Scientist: The site on this DUF1878 family protein from Bacillaceae is a largely helical surface where methionines and leucines lie among charged and polar side chains. How does a 68-residue minibinder cover the greasy parts while accommodating the rest?

The target sequence is MDINEVMKRMNKLEYHQKLLLKVIENRNLEFFKLIVEKSLTEREVKDFFRLCEELSMELEEQKAEGFVYFHPLYNKFKYGLHKNLEPKEVVQACLAQGLFSSLMSEFVKYP

The starting binder, our first parent, is HMSEEERRRREEEQRRRRRVARRAFRFFRRAARAFREGNGSLEEALAFLDFMERFLAEFLEELEEEEQ

Predicted structure:
């Protein structure tokens, strides 16, 4: 194992420790628990947040245009997710933690 | 239905686990910083990582048990 791989493991563990310290103080942080369970890095979580921010903006624009069905947005979400994350599980964890509530409230409607 | 005494005991145990976890995580962050600054061998870093990975896995399991 080389030094670069050691540093990657160390960075991921420090990130997960930080998340778990938050979970100790607030047990409804289901998304953070999922991140540790699925072994995502901090960068991978930032990529997820960026995806959800972009989709949230698109959702608001489509709602303003009178759209009431958002299956294409859900497809973007599903195909943009990290390989270790299941769409349904992520939606439930985000709702439980209060993340991207408008977006996830629409997505929970789809299989 | 849990008695008052059982509830108090569980709350005290949870507070103790939180204190232990905070100390362990603080120690691990200091150790990781020392390695990044060039203090410590690769062998020491690998042993530390193996230990910490096991600690986190056990800690997450314990948190999930508390939620039952």
């Amino acid at each position: 194992m080389d030094i670069n791989e050691v540093m990657k493991r160390m960075n991921k563990l420090e990130y997960h420790q930080k998340l778990l310290l938050k979970v100790i103080e607030n047990r409804n942080l289901e998304f953070f628990k999922l991140i540790v369970e699925k072994s995502l890095t901090e960068r991978e979580v930032k990529d997820f947040f960026r995806l959800c921010e972009e989709l949230s903006m698109e959702l608001e624009e489509q709602k303003a245009e009178g759209f009431v069905y958002f299956h294409p947005l859900y497809n973007k979400f599903k195909y943009g997710l990290h390989k270790n994350l299941e769409p349904k599980e992520v939606v439930q964890a985000c709702l439980a933690q209060g993340l991207f509530s408008s977006l996830m409230s629409e997505f929970v409607k789809y299989p | 239905h849990m008695s008052e005494e059982e509830r108090r005991r569980r709350e005290e145990e949870q507070r103790r686990r939180r204190r232990v976890a905070r100390r362990a995580f603080r120690f691990f962050r200091r150790a990781a910083r020392a390695f990044r600054e060039g203090n410590g061998s690769l062998e020491e870093a690998l042993a530390f990582l193996d230990f910490m990975e096991r600690f986190l896995a056990e800690f997450l399991e314990e948190l999930e048990e508390e939620e039952q």

Colleague: We can compare each variant with its parent, the best design so far. Every structure and outcome here is computed, with no binding measurements behind it.

Scientist: In the binder's first helix, Arg29 only grazes target Glu14, Gln17 and Leu21. What is the expected effect of Arg29Glu?

Colleague: Essentially none, so the parent stays. Glu29 hydrogen-bonds to target Gln17, but binder Met52 loses contact with target Leu13, perhaps offsetting that gain.

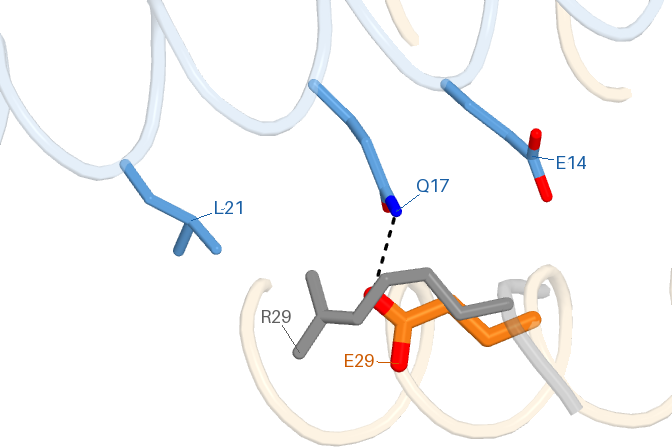
Arg29Glu beside target Glu14, Gln17 and Leu21, with the old side chain gray, the new one orange and target residues blue. In every panel, a dashed line is a polar contact in that particular model; only those that persist from model to model count as bonds in the text.

Scientist: Binder Phe28 brushes target Gln17, while Phe59, in the second helix, rests on target Leu20 and Ile24. What is the outcome of Phe28Tyr/Phe59Tyr?

Colleague: A large predicted reduction in binding, with no reliable bound arrangement. Burying a hydroxyl without a partner may be costly, but either substitution could be responsible.

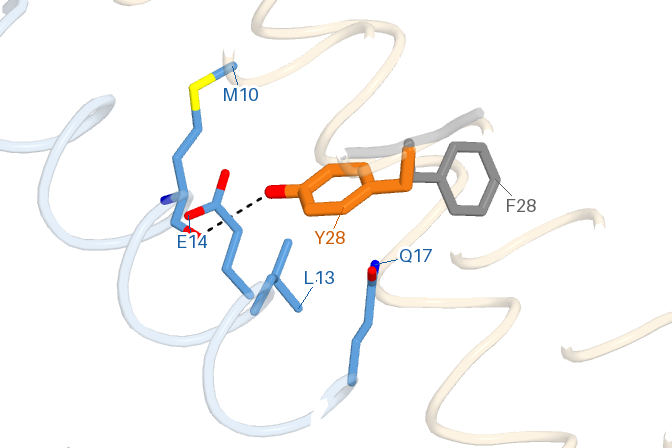
Phe28Tyr with target Met10, Leu13, Glu14 and Gln17.

Scientist: Binder Ala45 lightly touches target Val6 and Met10. Is Ala45Gly stronger or weaker than the parent?

Colleague: Weaker, by prediction. Gly45 makes no lasting target contact. Losing the methyl probably removes a little packing and makes the second helix less stable.

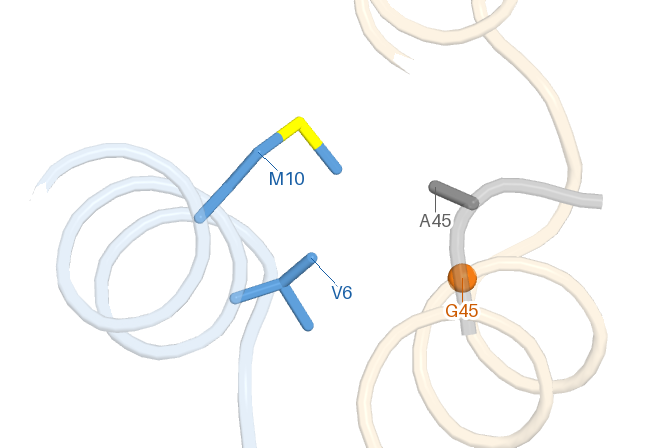
Ala45Gly near target Val6 and Met10.

Scientist: Binder Leu46 covers target Met1 and Val6, and Leu49 covers target Val6, Arg9 and Met10. With Leu46Gly/Leu49Glu, does binding drop?

Colleague: Yes, predicted binding drops steeply, and the complex is uncertain. Removing one leucine and putting a charge in place of the other likely spoils this nonpolar patch.

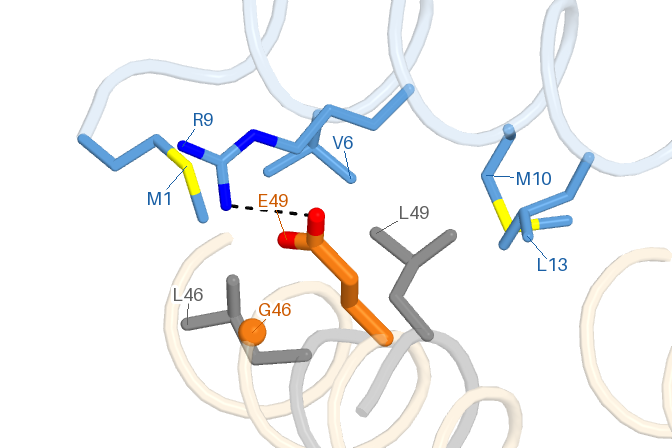
Leu46Gly/Leu49Glu with target Met1, Val6, Arg9, Met10 and Leu13.

Scientist: Back to binder Phe28 and its light touch on target Gln17. Should I expect Phe28Arg to boost binding?

Colleague: No, expect a severe decline, with no dependable placement of the binder. The sparse starting contacts don't explain that. The phenyl ring may fill space or support the fold in a way that more polar groups cannot.

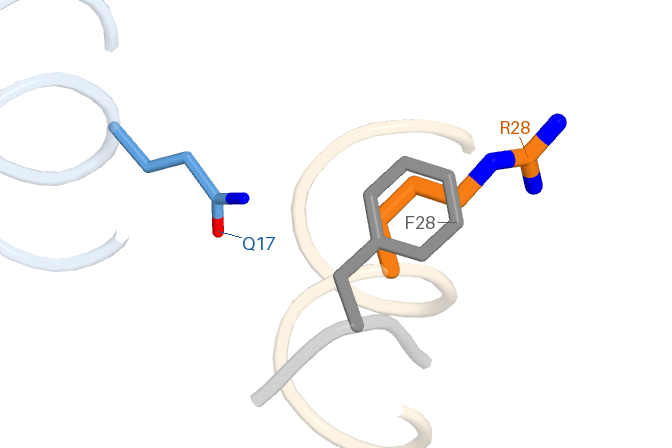
Phe28Arg beside target Gln17.

Scientist: Binder Arg22 forms a salt bridge with target Glu25, and Ala32 sits against target Met10 and Glu14. What is the net effect of Arg22Glu/Ala32Tyr?

Colleague: A large net loss in predicted binding. Glu22 gives up the bridge, which binder Arg18 takes over. Tyr32 hydrogen-bonds to target Asn11, while binder Arg36 loses its bonds to target Asn11 and Glu14. The ring may crowd Arg36 out, though the charge reversal could also contribute.

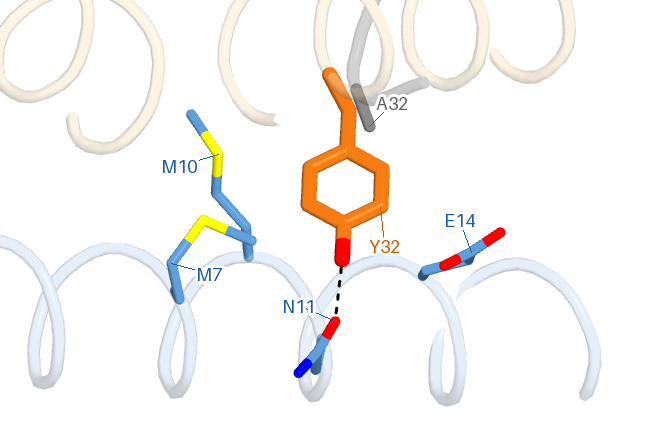
Ala32Tyr with target Met7, Met10, Asn11 and Glu14.

Scientist: Binder Gln14 hydrogen-bonds to target Arg27. Binder Arg36 lies on target Met7, hydrogen-bonds to Asn11 and pairs with Glu14. What should Gln14Asp/Arg36Tyr do?

Colleague: It is expected to diminish binding. Asp14 gains a salt bridge to target Arg27. Tyr36 packs on target Met7, Met10 and Glu14 and bonds to Asn11, but cannot pair charges with Glu14, which may outweigh those gains.

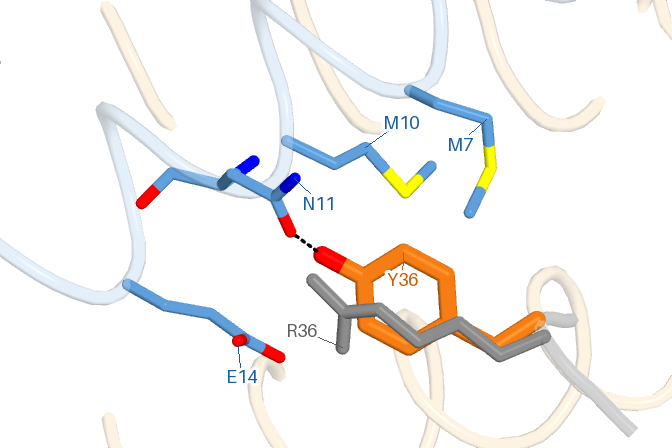
Arg36Tyr with target Met7, Met10, Asn11 and Glu14.

Scientist: Binder Phe35 nestles against target Val6, Met7 and Met10. Binder Glu53 bridges to target Arg9 and touches Leu13. How does Phe35Tyr/Glu53Phe come out?

Colleague: As a large predicted reduction, without a trustworthy complex. Adding a hydroxyl among nonpolar groups and removing a salt bridge are both plausible causes.

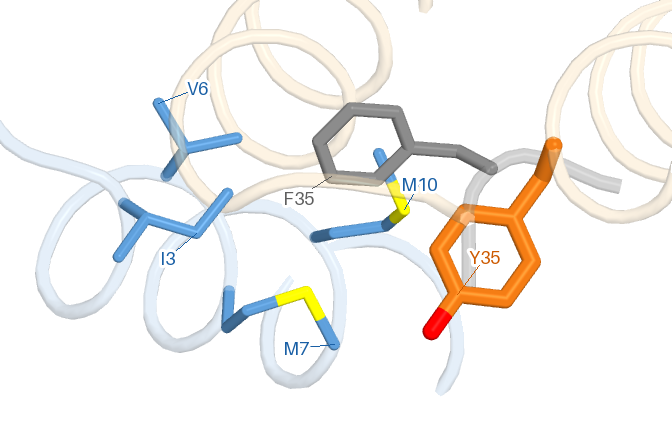
Phe35Tyr, laid onto the parent's pose, with target Ile3, Val6, Met7 and Met10.

Scientist: Binder Phe25 spans target Gln17, Leu20 and Leu21, and Glu66 pairs with target Arg27. Is Phe25Leu/Glu66Val stronger or weaker?

Colleague: Much weaker in the prediction, and no convincing bound structure emerges. Leucine may cover too little of the ring's patch, while valine forfeits the charge pair and suits helices less well.

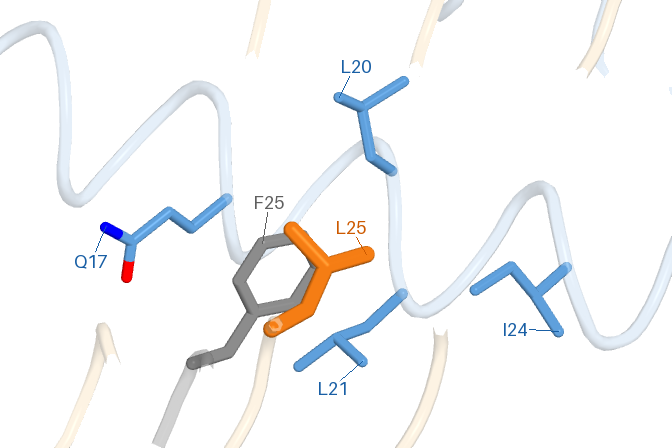
Phe25Leu with target Gln17, Leu20, Leu21 and Ile24.

Scientist: Binder Phe48 leans on target Met10. Does binding drop with Phe48Leu?

Colleague: No, predicted binding climbs, and this becomes the parent. Leu48 only skims target Met10, and binder Met52 leaves target Leu13, so the contacts don't explain the gain. Leucine may simply fit better between the binder's helices.

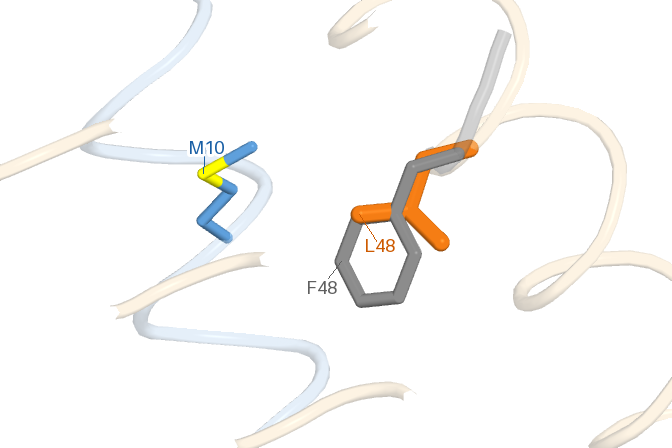
Phe48Leu beside target Met10.

Scientist: Binder Phe59 lies on target Leu20 and Ile24, and Leu60 now meets target Lys33, Val36 and Glu37. Should I expect a boost from Phe59Tyr/Leu60Ile?

Colleague: No, expect a sharp decline. Tyr59 keeps only target Ile24, while Ile60 touches target Leu20 and Glu37. Both variants containing Tyr59 fare badly, suggesting an unwelcome hydroxyl, though neither isolates it.

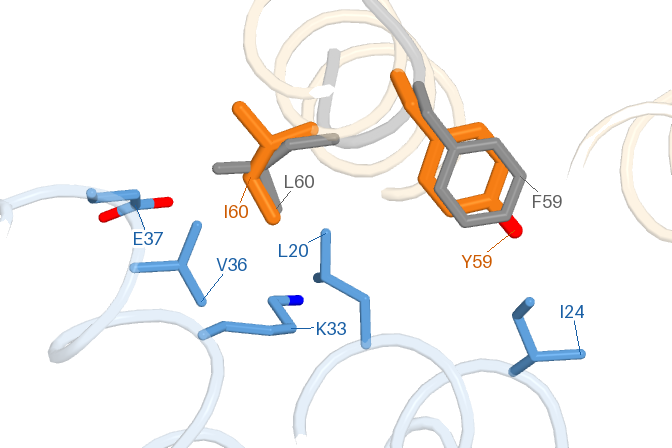
Phe59Tyr/Leu60Ile with target Leu20, Ile24, Lys33, Val36 and Glu37.

Scientist: Binder Leu48 skims target Met10, and Glu66 still bridges to target Arg27. What is the net effect of Leu48Glu/Glu66Gln?

Colleague: No net effect is predicted, so the parent stays. Neither new residue holds a target contact, but binder Phe28 reaches target Met10 and Met52 regains target Leu13. The bridge looks dispensable, which casts more suspicion on Phe25Leu in the earlier pair.

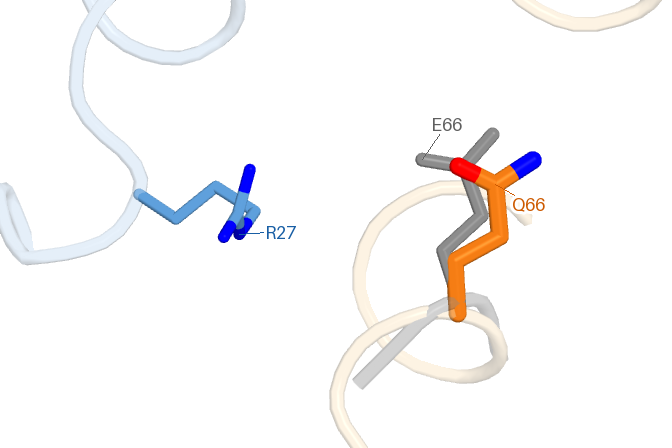
Glu66Gln near target Arg27.

Scientist: Binder Arg36 engages target Met7, Asn11 and Glu14, and Leu49 covers target Val6, Arg9 and Met10. What do you expect of Arg36Gln/Leu49Gly?

Colleague: It is expected to diminish binding. Gln36 keeps target Met7 and Asn11 but loses the Glu14 bridge, and Gly49 hardly reaches the target. Binder Phe28 and Phe35 also shed contacts. Lost charge pairing and lost bulk could both matter.

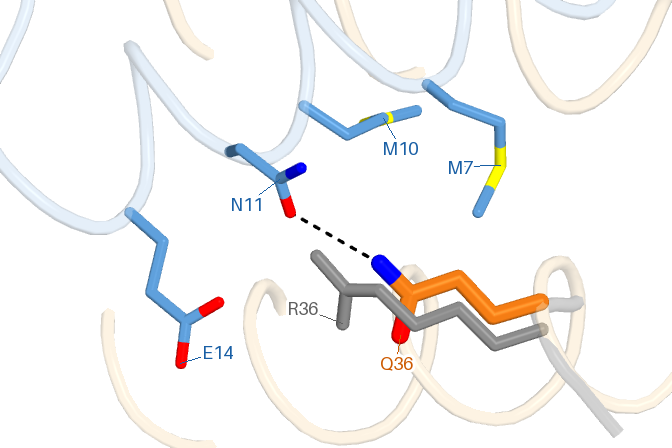
Arg36Gln with target Met7, Met10, Asn11 and Glu14.

Scientist: Binder Arg18 rests on target Ile24. Binder Glu67 pairs with target Lys33 but sits near the like-charged Glu30. What is the outcome of Arg18Tyr/Glu67Asn?

Colleague: A predicted improvement, and both substitutions carry forward. Tyr18 keeps target Ile24, and both new residues hydrogen-bond to target Arg27. Neutral partners may suit this area by bonding without charge repulsion, though their separate contributions are unknown.

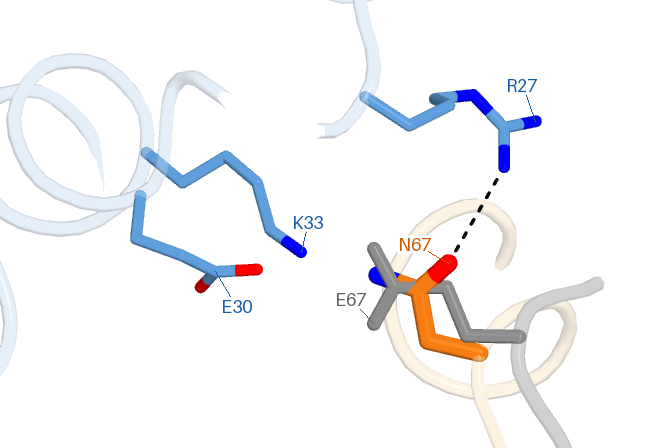
Glu67Asn with target Arg27, Glu30 and Lys33.

Scientist: Binder Leu49 still covers target Val6, Arg9 and Met10, and Leu60 touches target Val36 and Glu37. Is Leu49Lys/Leu60Met stronger or weaker?

Colleague: Predicted to be far weaker. Both keep their contacts and add others, but Lys49 brings a positive charge beside target Arg9, and binder Phe28 loses target Met10, Leu13 and Glu14. Repulsion is a likely cause, although Met60 may share the blame.

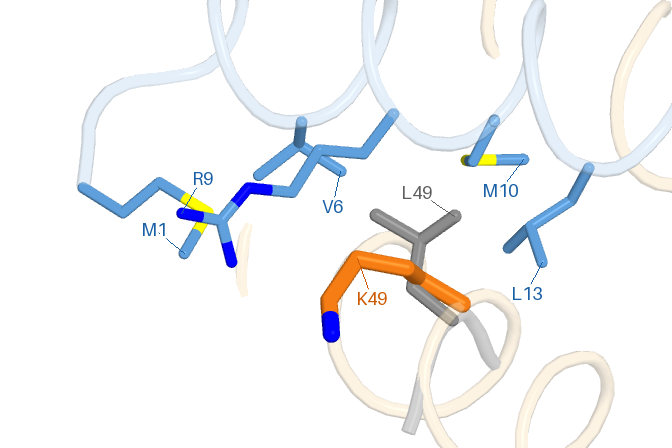
Leu49Lys with target Met1, Val6, Arg9, Met10 and Leu13.

Scientist: In this parent, binder Arg22 only grazes target Leu21, Ile24 and Glu25, and Arg26 has no regular target partner. Does binding drop with Arg22Ala/Arg26Lys?

Colleague: Yes, it is predicted to drop. Ala22 just brushes target Leu21, and Lys26 stays unengaged. Binder Tyr18 gains packing, but Leu56 loses target His16 and Leu20. The local contacts explain little, so a small shift of the binder may be involved.

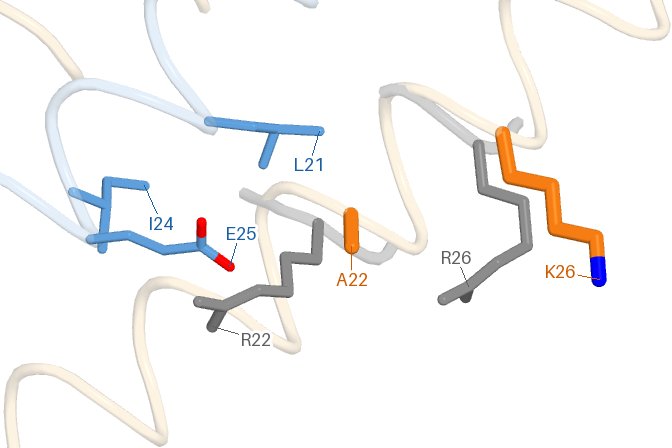
Arg22Ala/Arg26Lys with target Leu21, Ile24 and Glu25.

Scientist: Binder Leu49 sits on target Val6, Arg9 and Met10, and Leu56 on target His16, Gln17 and Leu20. Should I expect Leu49Val/Leu56Lys to boost binding?

Colleague: Yes, a boost is predicted, making this the parent. Val49 packs on target Arg9, Met10 and Leu13. Lys56 hydrogen-bonds to target His16 and lies against it and Val36. Valine presumably preserves uncharged packing while lysine supplies a chain with a polar tip, but the credit belongs to the pair.

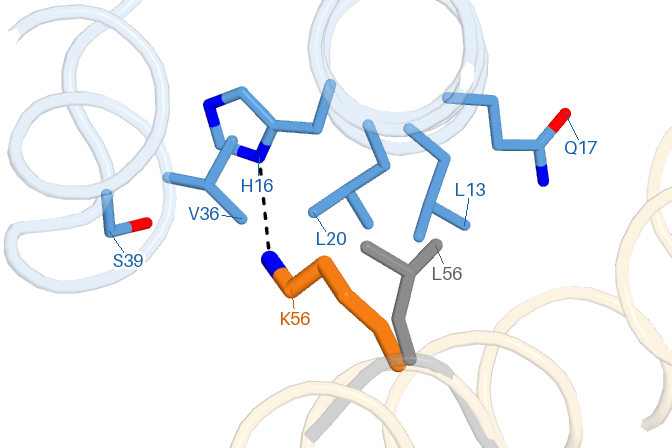
Leu56Lys with target Leu13, His16, Gln17, Leu20, Val36 and Ser39.

Scientist: Binder Glu12 has no lasting contact with the target. What is the net effect of Glu12Arg?

Colleague: No net effect is predicted, and the parent stays. Arg12 also stays clear of the target, probably too far away for its charge to matter.

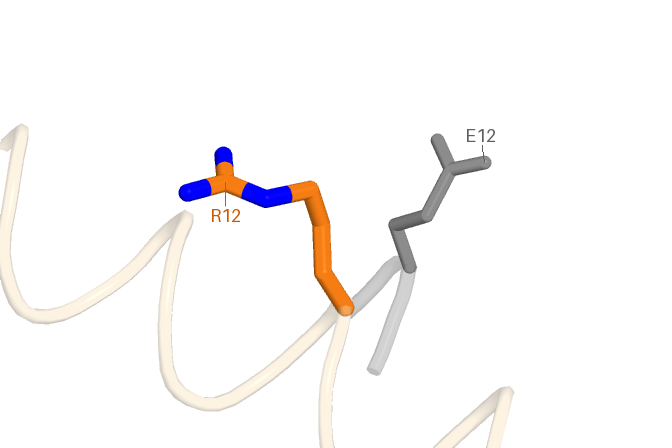
Glu12Arg, with no target residue close enough to be drawn.

Scientist: Binder Leu63 makes a backbone hydrogen bond with target Arg27. What is the expected effect of Leu63Lys?

Colleague: It is expected to diminish binding greatly. Lys63 packs on target Lys33 and puts a positive charge near target Arg27. The backbone bond disappears, as does binder Tyr18's bond to that arginine, suggesting that repulsion unsettles the local network.

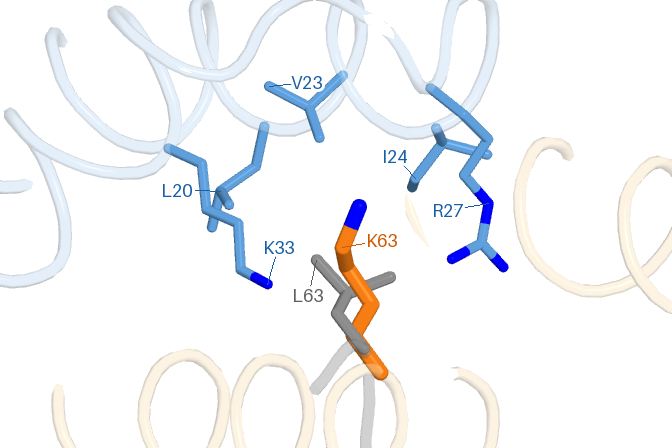
Leu63Lys with target Leu20, Val23, Ile24, Arg27 and Lys33.

Scientist: Which design comes out best overall?

Colleague: The one carrying Arg18Tyr/Phe48Leu/Leu49Val/Leu56Lys/Glu67Asn. It is predicted to bind far better than the start, with a confidently modelled interface.

Its sequence is HMSEEERRRREEEQRRRYRVARRAFRFFRRAARAFREGNGSLEEALALVDFMERFKAEFLEELEEENQ

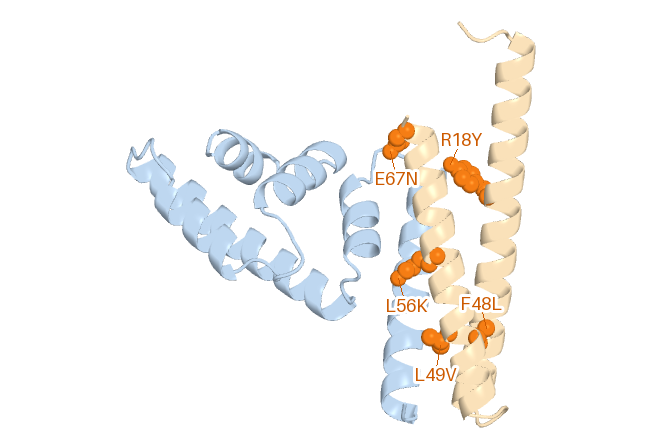
The final complex, with the target pale blue, the binder pale orange and side chains that differ from the start as orange spheres.

Scientist: So what does this target want from a binder?

Colleague: The predictions favor a nonpolar center. Binder Phe35, Leu42 and Leu46 cover the target's N-terminal patch, Phe28 and Val49 meet target Met10 and Leu13, and Phe25 and Phe59 share target Leu20. Position 48 does better with leucine than phenylalanine, and position 32 seems best kept small.

Around that center they favor matched polar groups: binder Arg36 for target Asn11 and Glu14, Asp50 and Glu53 for target Arg9, Lys56 for target His16, and Tyr18 and Asn67 for target Arg27. Binder positions 12, 29 and 66 appear more tolerant.

They disfavor arginine at binder position 28, glycine at 45 and lysine at 63. Less certainly, since these come only in pairs, avoid hydroxyls on the central phenylalanines, charge or glycine at 49, and replacing the arginine at 36.